The target is a HigA2-like helix-turn-helix domain-containing protein from Enterobacterales. Its site is a largely helical surface, with adjoining loops, where small hydrophobic side chains lie among polar and charged ones.

Target sequence: MTIQIQTFDSVWDAIGDTVEQAENMKIRAQLMRVLTDFIVRKELSQAEAARTLGITQPRVSELVHGKIHLFSIDKLISMMATAGIHIANIEVTEGVVA

The starting binder is a 122-residue nanobody: QVQLVESGGALVQPGGSLRLSCAASGFPANVLSMRWYRQAPGKEREWVAGIYLFFGGTSYEDSVEGRFTISRDDARNTVYLQMNSLKPEDTAVYYCTKLDFDDSSDKLETYWGQGTQVTVSS

Numbering runs sequentially along each chain and follows no antibody scheme. All structures and binding outcomes here are computed, not measured. Each round mutates the incumbent, the best binder so far.

The first variant, L32I/F101L, is predicted to bind more loosely than the start. In the starting binder, L32 of CDR1 rests on target T36, V40 and V64, while F101 of CDR3 covers S45, Q46 and V64. The variant cannot be placed reliably, so either the altered branching or the lost ring could be responsible.

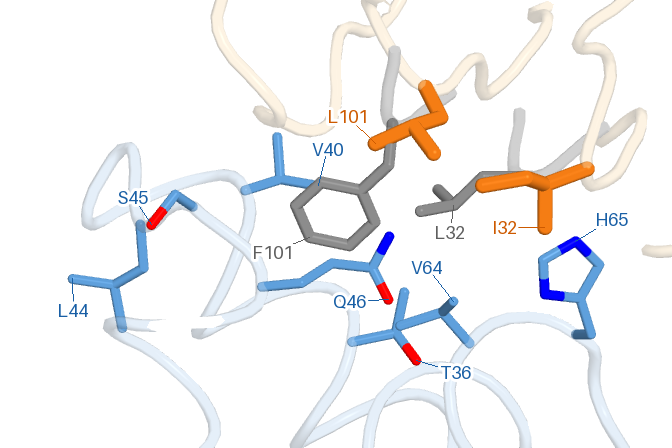
L32I/F101L near target T36, V40, Q46 and V64, with old side chains gray, new ones orange and target residues blue. In every panel, a dashed line is a polar contact in that particular model; a bond that most other predictions lack is treated as absent in the text.

Modelling suggests that R35F greatly hinders recognition of the target. Binder R35, in CDR1, only grazes target V40, and the variant has no dependable pose. So slight a contact does not explain the cost of exchanging a flexible cation for an aromatic ring.

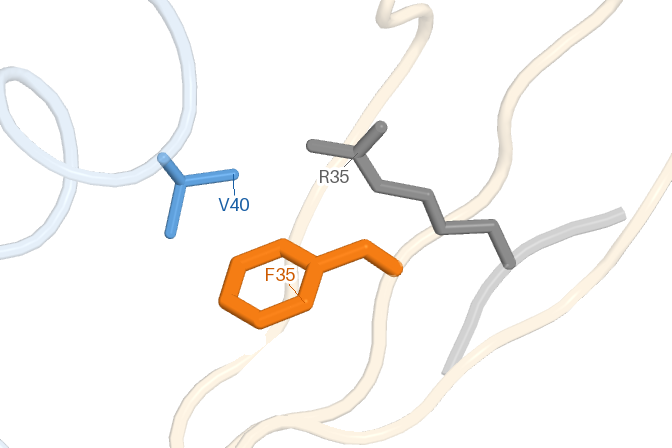
R35F beside target V40.

With L99F/L108I, predicted binding worsens sharply. Both CDR3 leucines lie against target V40, and no clear arrangement emerges for their replacements. A bulkier ring or an earlier branch may fit poorly around this small valine, even though both remain hydrophobic.

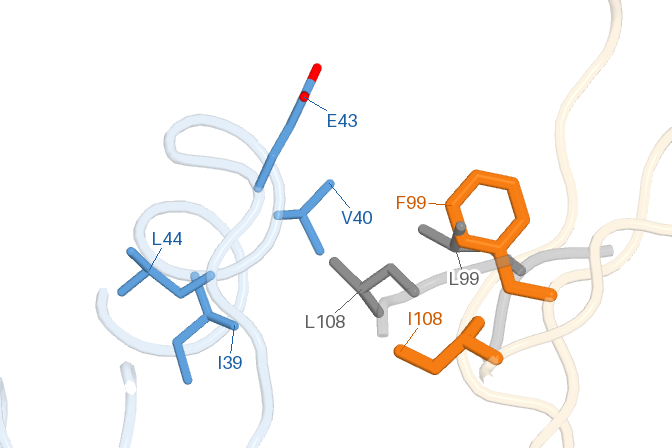
L99F/L108I on the earlier pose, near target I39, V40, E43 and L44.

For F54H/L108F, the computed outlook is strongly negative. Binder F54, in CDR2, lies over target H65 and G66, where glycine leaves backbone accessible to a flat ring. Histidine makes that ring smaller and more polar, while phenylalanine at 108 may crowd target V40. The new contacts are uncertain.

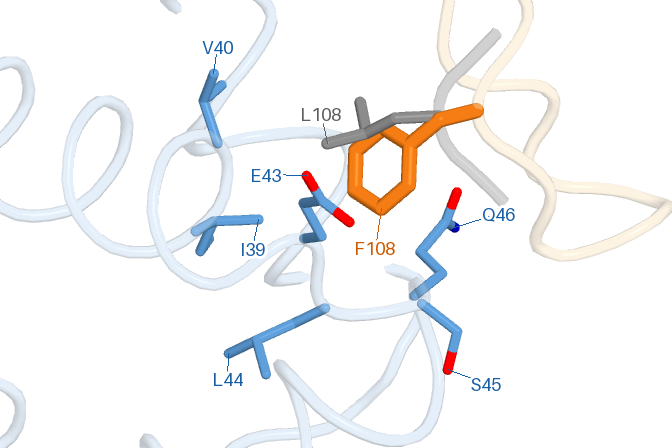
L108F on the earlier pose, near target I39, V40 and E43.

Binding after F101L/D106T is predicted to be much weaker. Binder D106, in CDR3, pairs backbone to backbone with target Q46, packs against it and hydrogen-bonds to the backbone of A47. Because F101 also meets Q46, the mutations may disturb one patch from two sides, though no trustworthy pose confirms this.

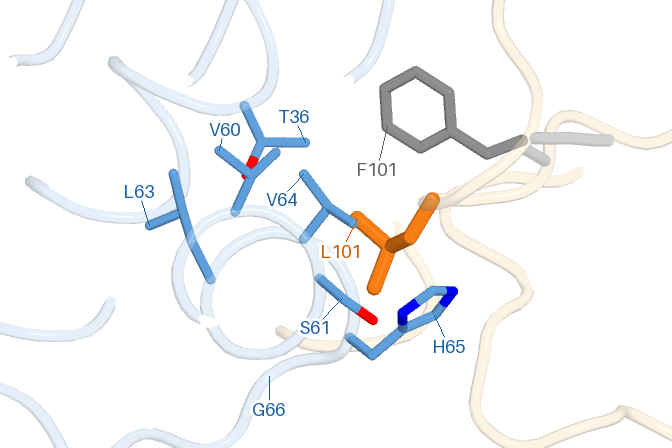
F101L on the earlier pose, near target V60, L63 and V64.

The R35K/G57Y variant is modelled as far looser than the incumbent. Binder R35 and G57, the latter in CDR2, merely brush target V40 and R33, respectively. Lysine keeps the charge but loses the guanidinium group, and tyrosine adds considerable bulk. With the variant's placement unresolved, either could matter.

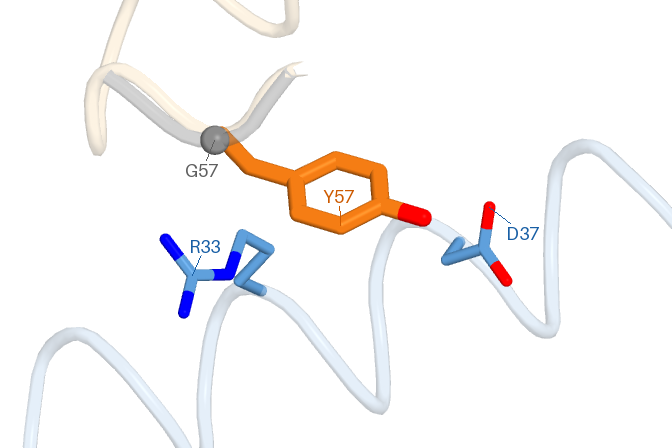
G57Y on the earlier pose, beside target R33 and D37.

The model suggests that Y52F severely impairs recognition. Binder Y52, in CDR2, lies along target R33, T36, D37 and V40 and hydrogen-bonds to D37. Removing only its hydroxyl leaves no convincing pose, which implies that this bond helps to anchor the loop. The start remains the incumbent.

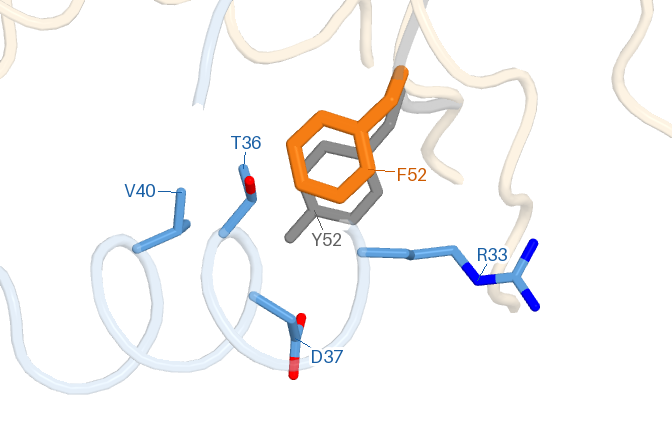
Y52F on the earlier pose, among target R33, T36, D37 and V40.

With V31A/L32I in CDR1, predicted binding improves greatly, and the variant becomes the incumbent. A31 skims target H65 as valine did, while I32 keeps V64 but gives up T36 and V40. Elsewhere, binder F101 gains target V60 and binder L108 gains E43. A reshaped CDR1 may let CDR3 settle better, but neither mutation can be credited alone.

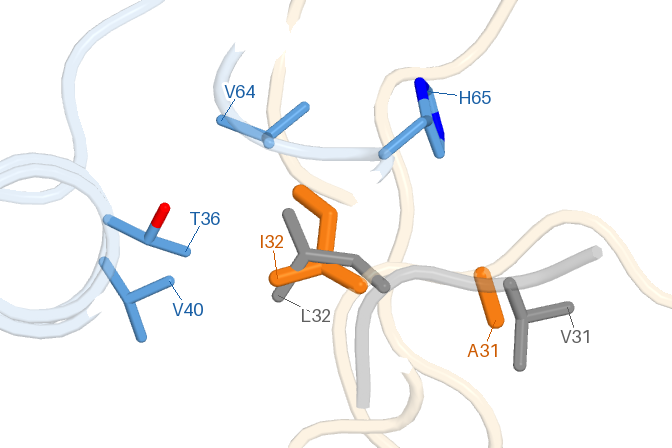
V31A/L32I near target T36, V40, V64 and H65.

The modelled outlook for I32Y/L99F is very poor. Binder I32 and L99 meet target V64 and V40, respectively, pairing aliphatic side chains with each other. Aromatic replacements may be too large for these seats, although their contacts cannot be assigned.

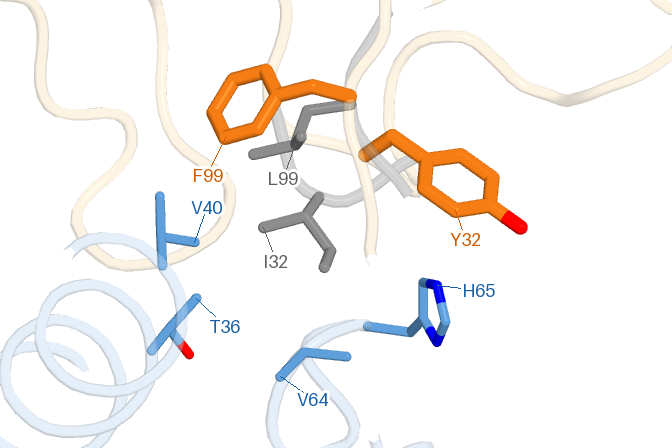
I32Y/L99F on the earlier pose, near target V40 and V64.

Binding after D106G is predicted to be stronger, and the mutation is carried forward. Glycine keeps the backbone hydrogen bond to target Q46 while shedding the packing against it, and binder L108 leaves target V40. Lost contacts do not explain a gain, but glycine's conformational freedom may allow the bond to form with less strain.

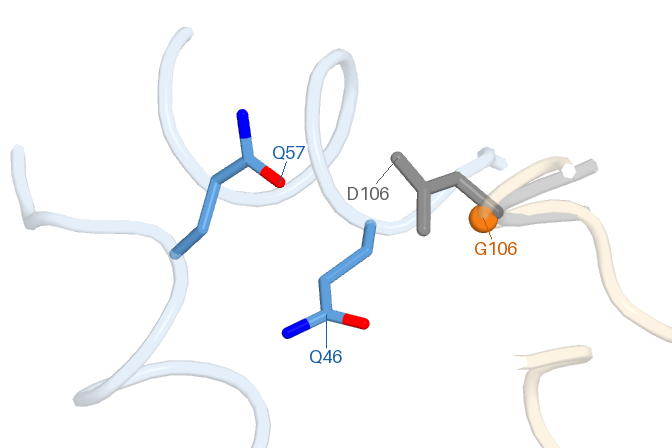
D106G near target Q46 and Q57.

The L99P/G106A variant is expected to bind far more loosely than the incumbent. Proline removes the leucine lying on target V40 and constrains the backbone, while alanine restricts the residue bonded to target Q46. Either might distort CDR3, and no reliable pose is found.

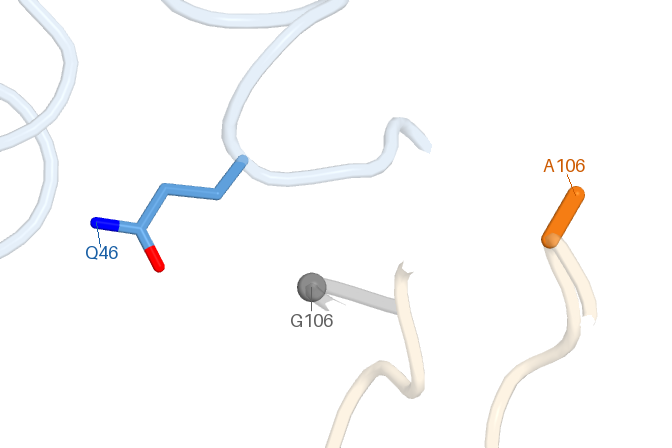
G106A on the earlier pose, beside target Q46.

Modelling indicates that F55W/L108N strongly hinders recognition. Binder F55, in CDR2, nestles among target A29, M32, R33, T36 and G66, a space that tryptophan may overfill. Asparagine also replaces the nonpolar surface that L108 presents to target E43. How the variant would sit is unclear.

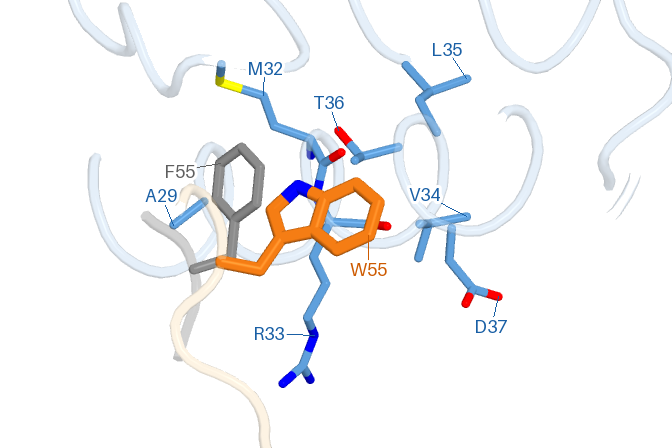
F55W on the earlier pose, near target A29, M32, R33 and T36.

With Y52D/G56M, computed binding worsens steeply. Aspartate removes the ring and would put a negative charge near target D37, while methionine enlarges a CDR2 glycine that scarcely reaches target R33. Repulsion and crowding are both plausible, but there is no firm pose to inspect.

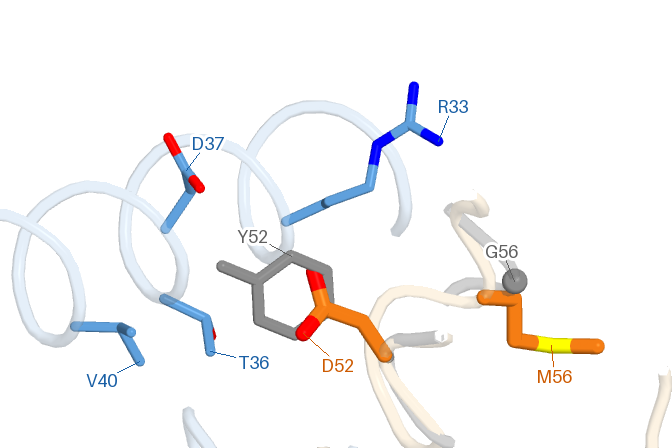
Y52D/G56M on the earlier pose, near target R33, T36 and D37.

For L53A/F101W, the predicted outlook is strongly unfavorable. W101 retains target S45, Q46, V60 and V64, and A53 in CDR2 brushes H65 and G66, where leucine had no lasting contact. The binder shifts, however: its I32 trades V64 for H65, its S33 and R35 gain hydrogen bonds to H65 and T36, and its Y52 loses both T36 and the bond to D37. The new bonds apparently fail to compensate.

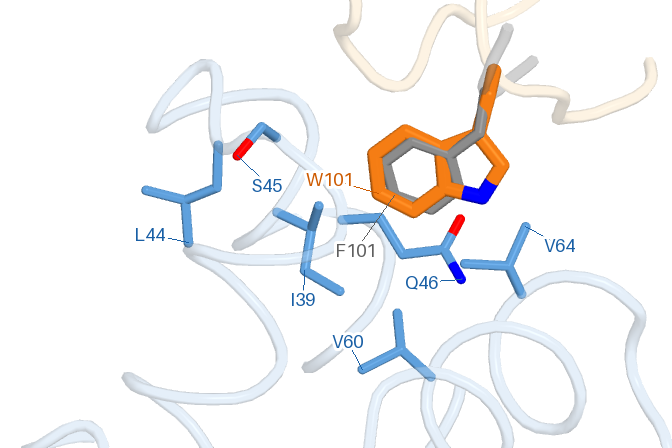
F101W among target S45, Q46, V60 and V64.

Binding after I32V is modelled as weaker. Valine still touches target V64, while binder L108 moves from target E43 to I39 and V40. Being one carbon shorter, valine may fill its space less completely, and isoleucine is retained.

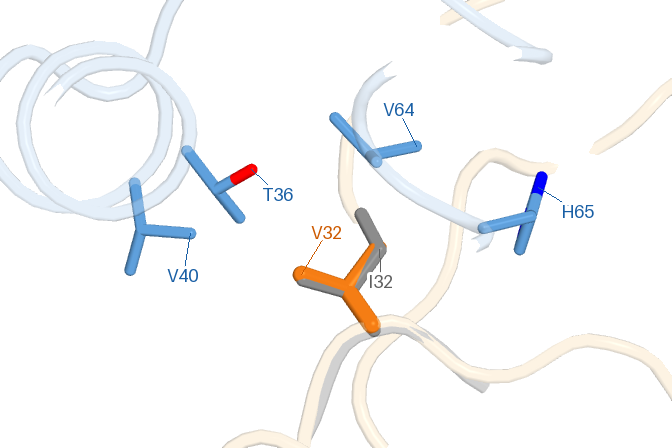
I32V near target T36, V40, V64 and H65.

The F54T/D100S variant is predicted to be far looser than the incumbent. T54 still meets target H65 and G66, but S100 in CDR3 loses the hydrogen bond that aspartate makes to H65 and finds no stable partner. The missing bond, the smaller surface at 54, or both may account for the decline.

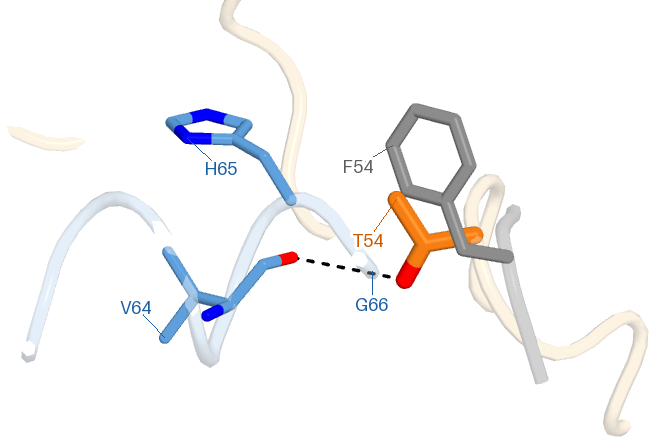
F54T beside target V64, H65 and G66.

The model suggests that A29L/G57A enhances recognition, and this pair is kept. A57 now packs against target R33, which glycine hardly reached, plausibly because a methyl group suits the arginine's hydrocarbon stem. Binder position 29, in CDR1, has no persistent target contact before or after, but an indirect contribution cannot be excluded.

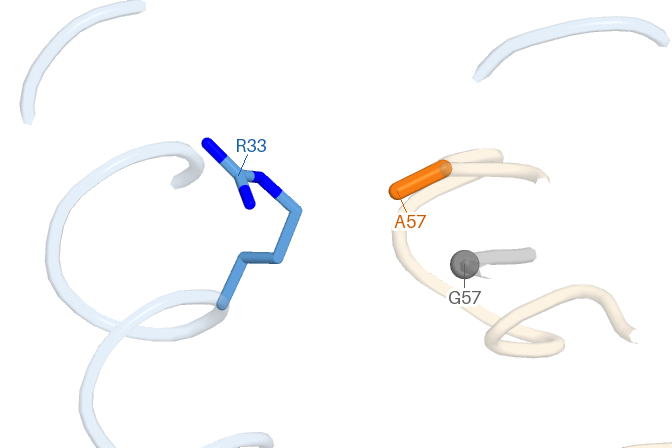
G57A beside target R33.

With N30T, predicted binding holds about level, and the incumbent stays. Binder N30, in CDR1, only glances off target H65, and threonine makes no regular contact, so little appears to depend on that touch.

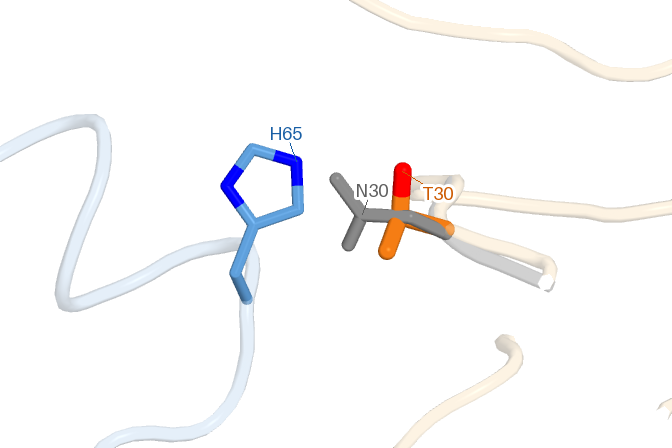
N30T near target H65.

The best design carries A29L/V31A/L32I/G57A/D106G and is predicted to bind far better than the start: QVQLVESGGALVQPGGSLRLSCAASGFPLNAISMRWYRQAPGKEREWVAGIYLFFGATSYEDSVEGRFTISRDDARNTVYLQMNSLKPEDTAVYYCTKLDFDDSSGKLETYWGQGTQVTVSS

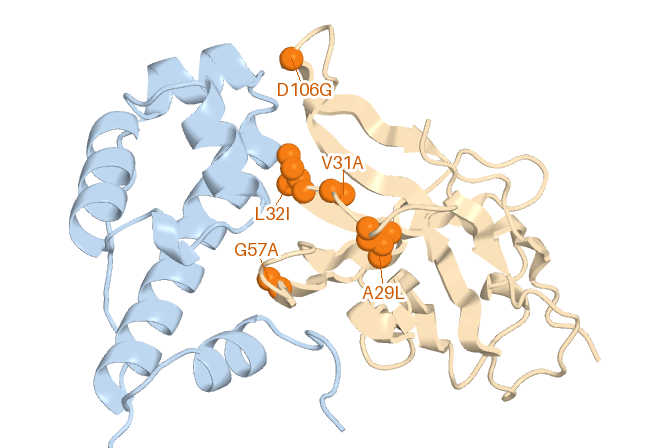
The final complex, with the target pale blue, the binder pale orange and side chains that differ from the start as orange spheres.

The predictions favor a binder that combines closely sized hydrophobic side chains with specific hydrogen bonds. In CDR2, this means tyrosine at 52 to bond with target D37, phenylalanine at 54 over H65 and G66, and phenylalanine at 55 against M32, R33 and T36. In CDR3, it means L99 on target V40, D100 bonded to H65, F101 against S45, Q46, V60 and V64, and L108 on E43, with glycine at 106 offering its backbone to Q46. Isoleucine suits binder position 32 better than valine against target V64. Alanines at binder positions 31 and 57 are favored, though only as members of pairs.

The same predictions argue against removing the hydroxyl of binder Y52 or replacing binder R35, despite its faint contact. Variants with larger aromatics at binder positions 32, 55, 57, 99, 101 or 108 also fare poorly, although each carries a second mutation. At this site, fit appears to count for more than bulk.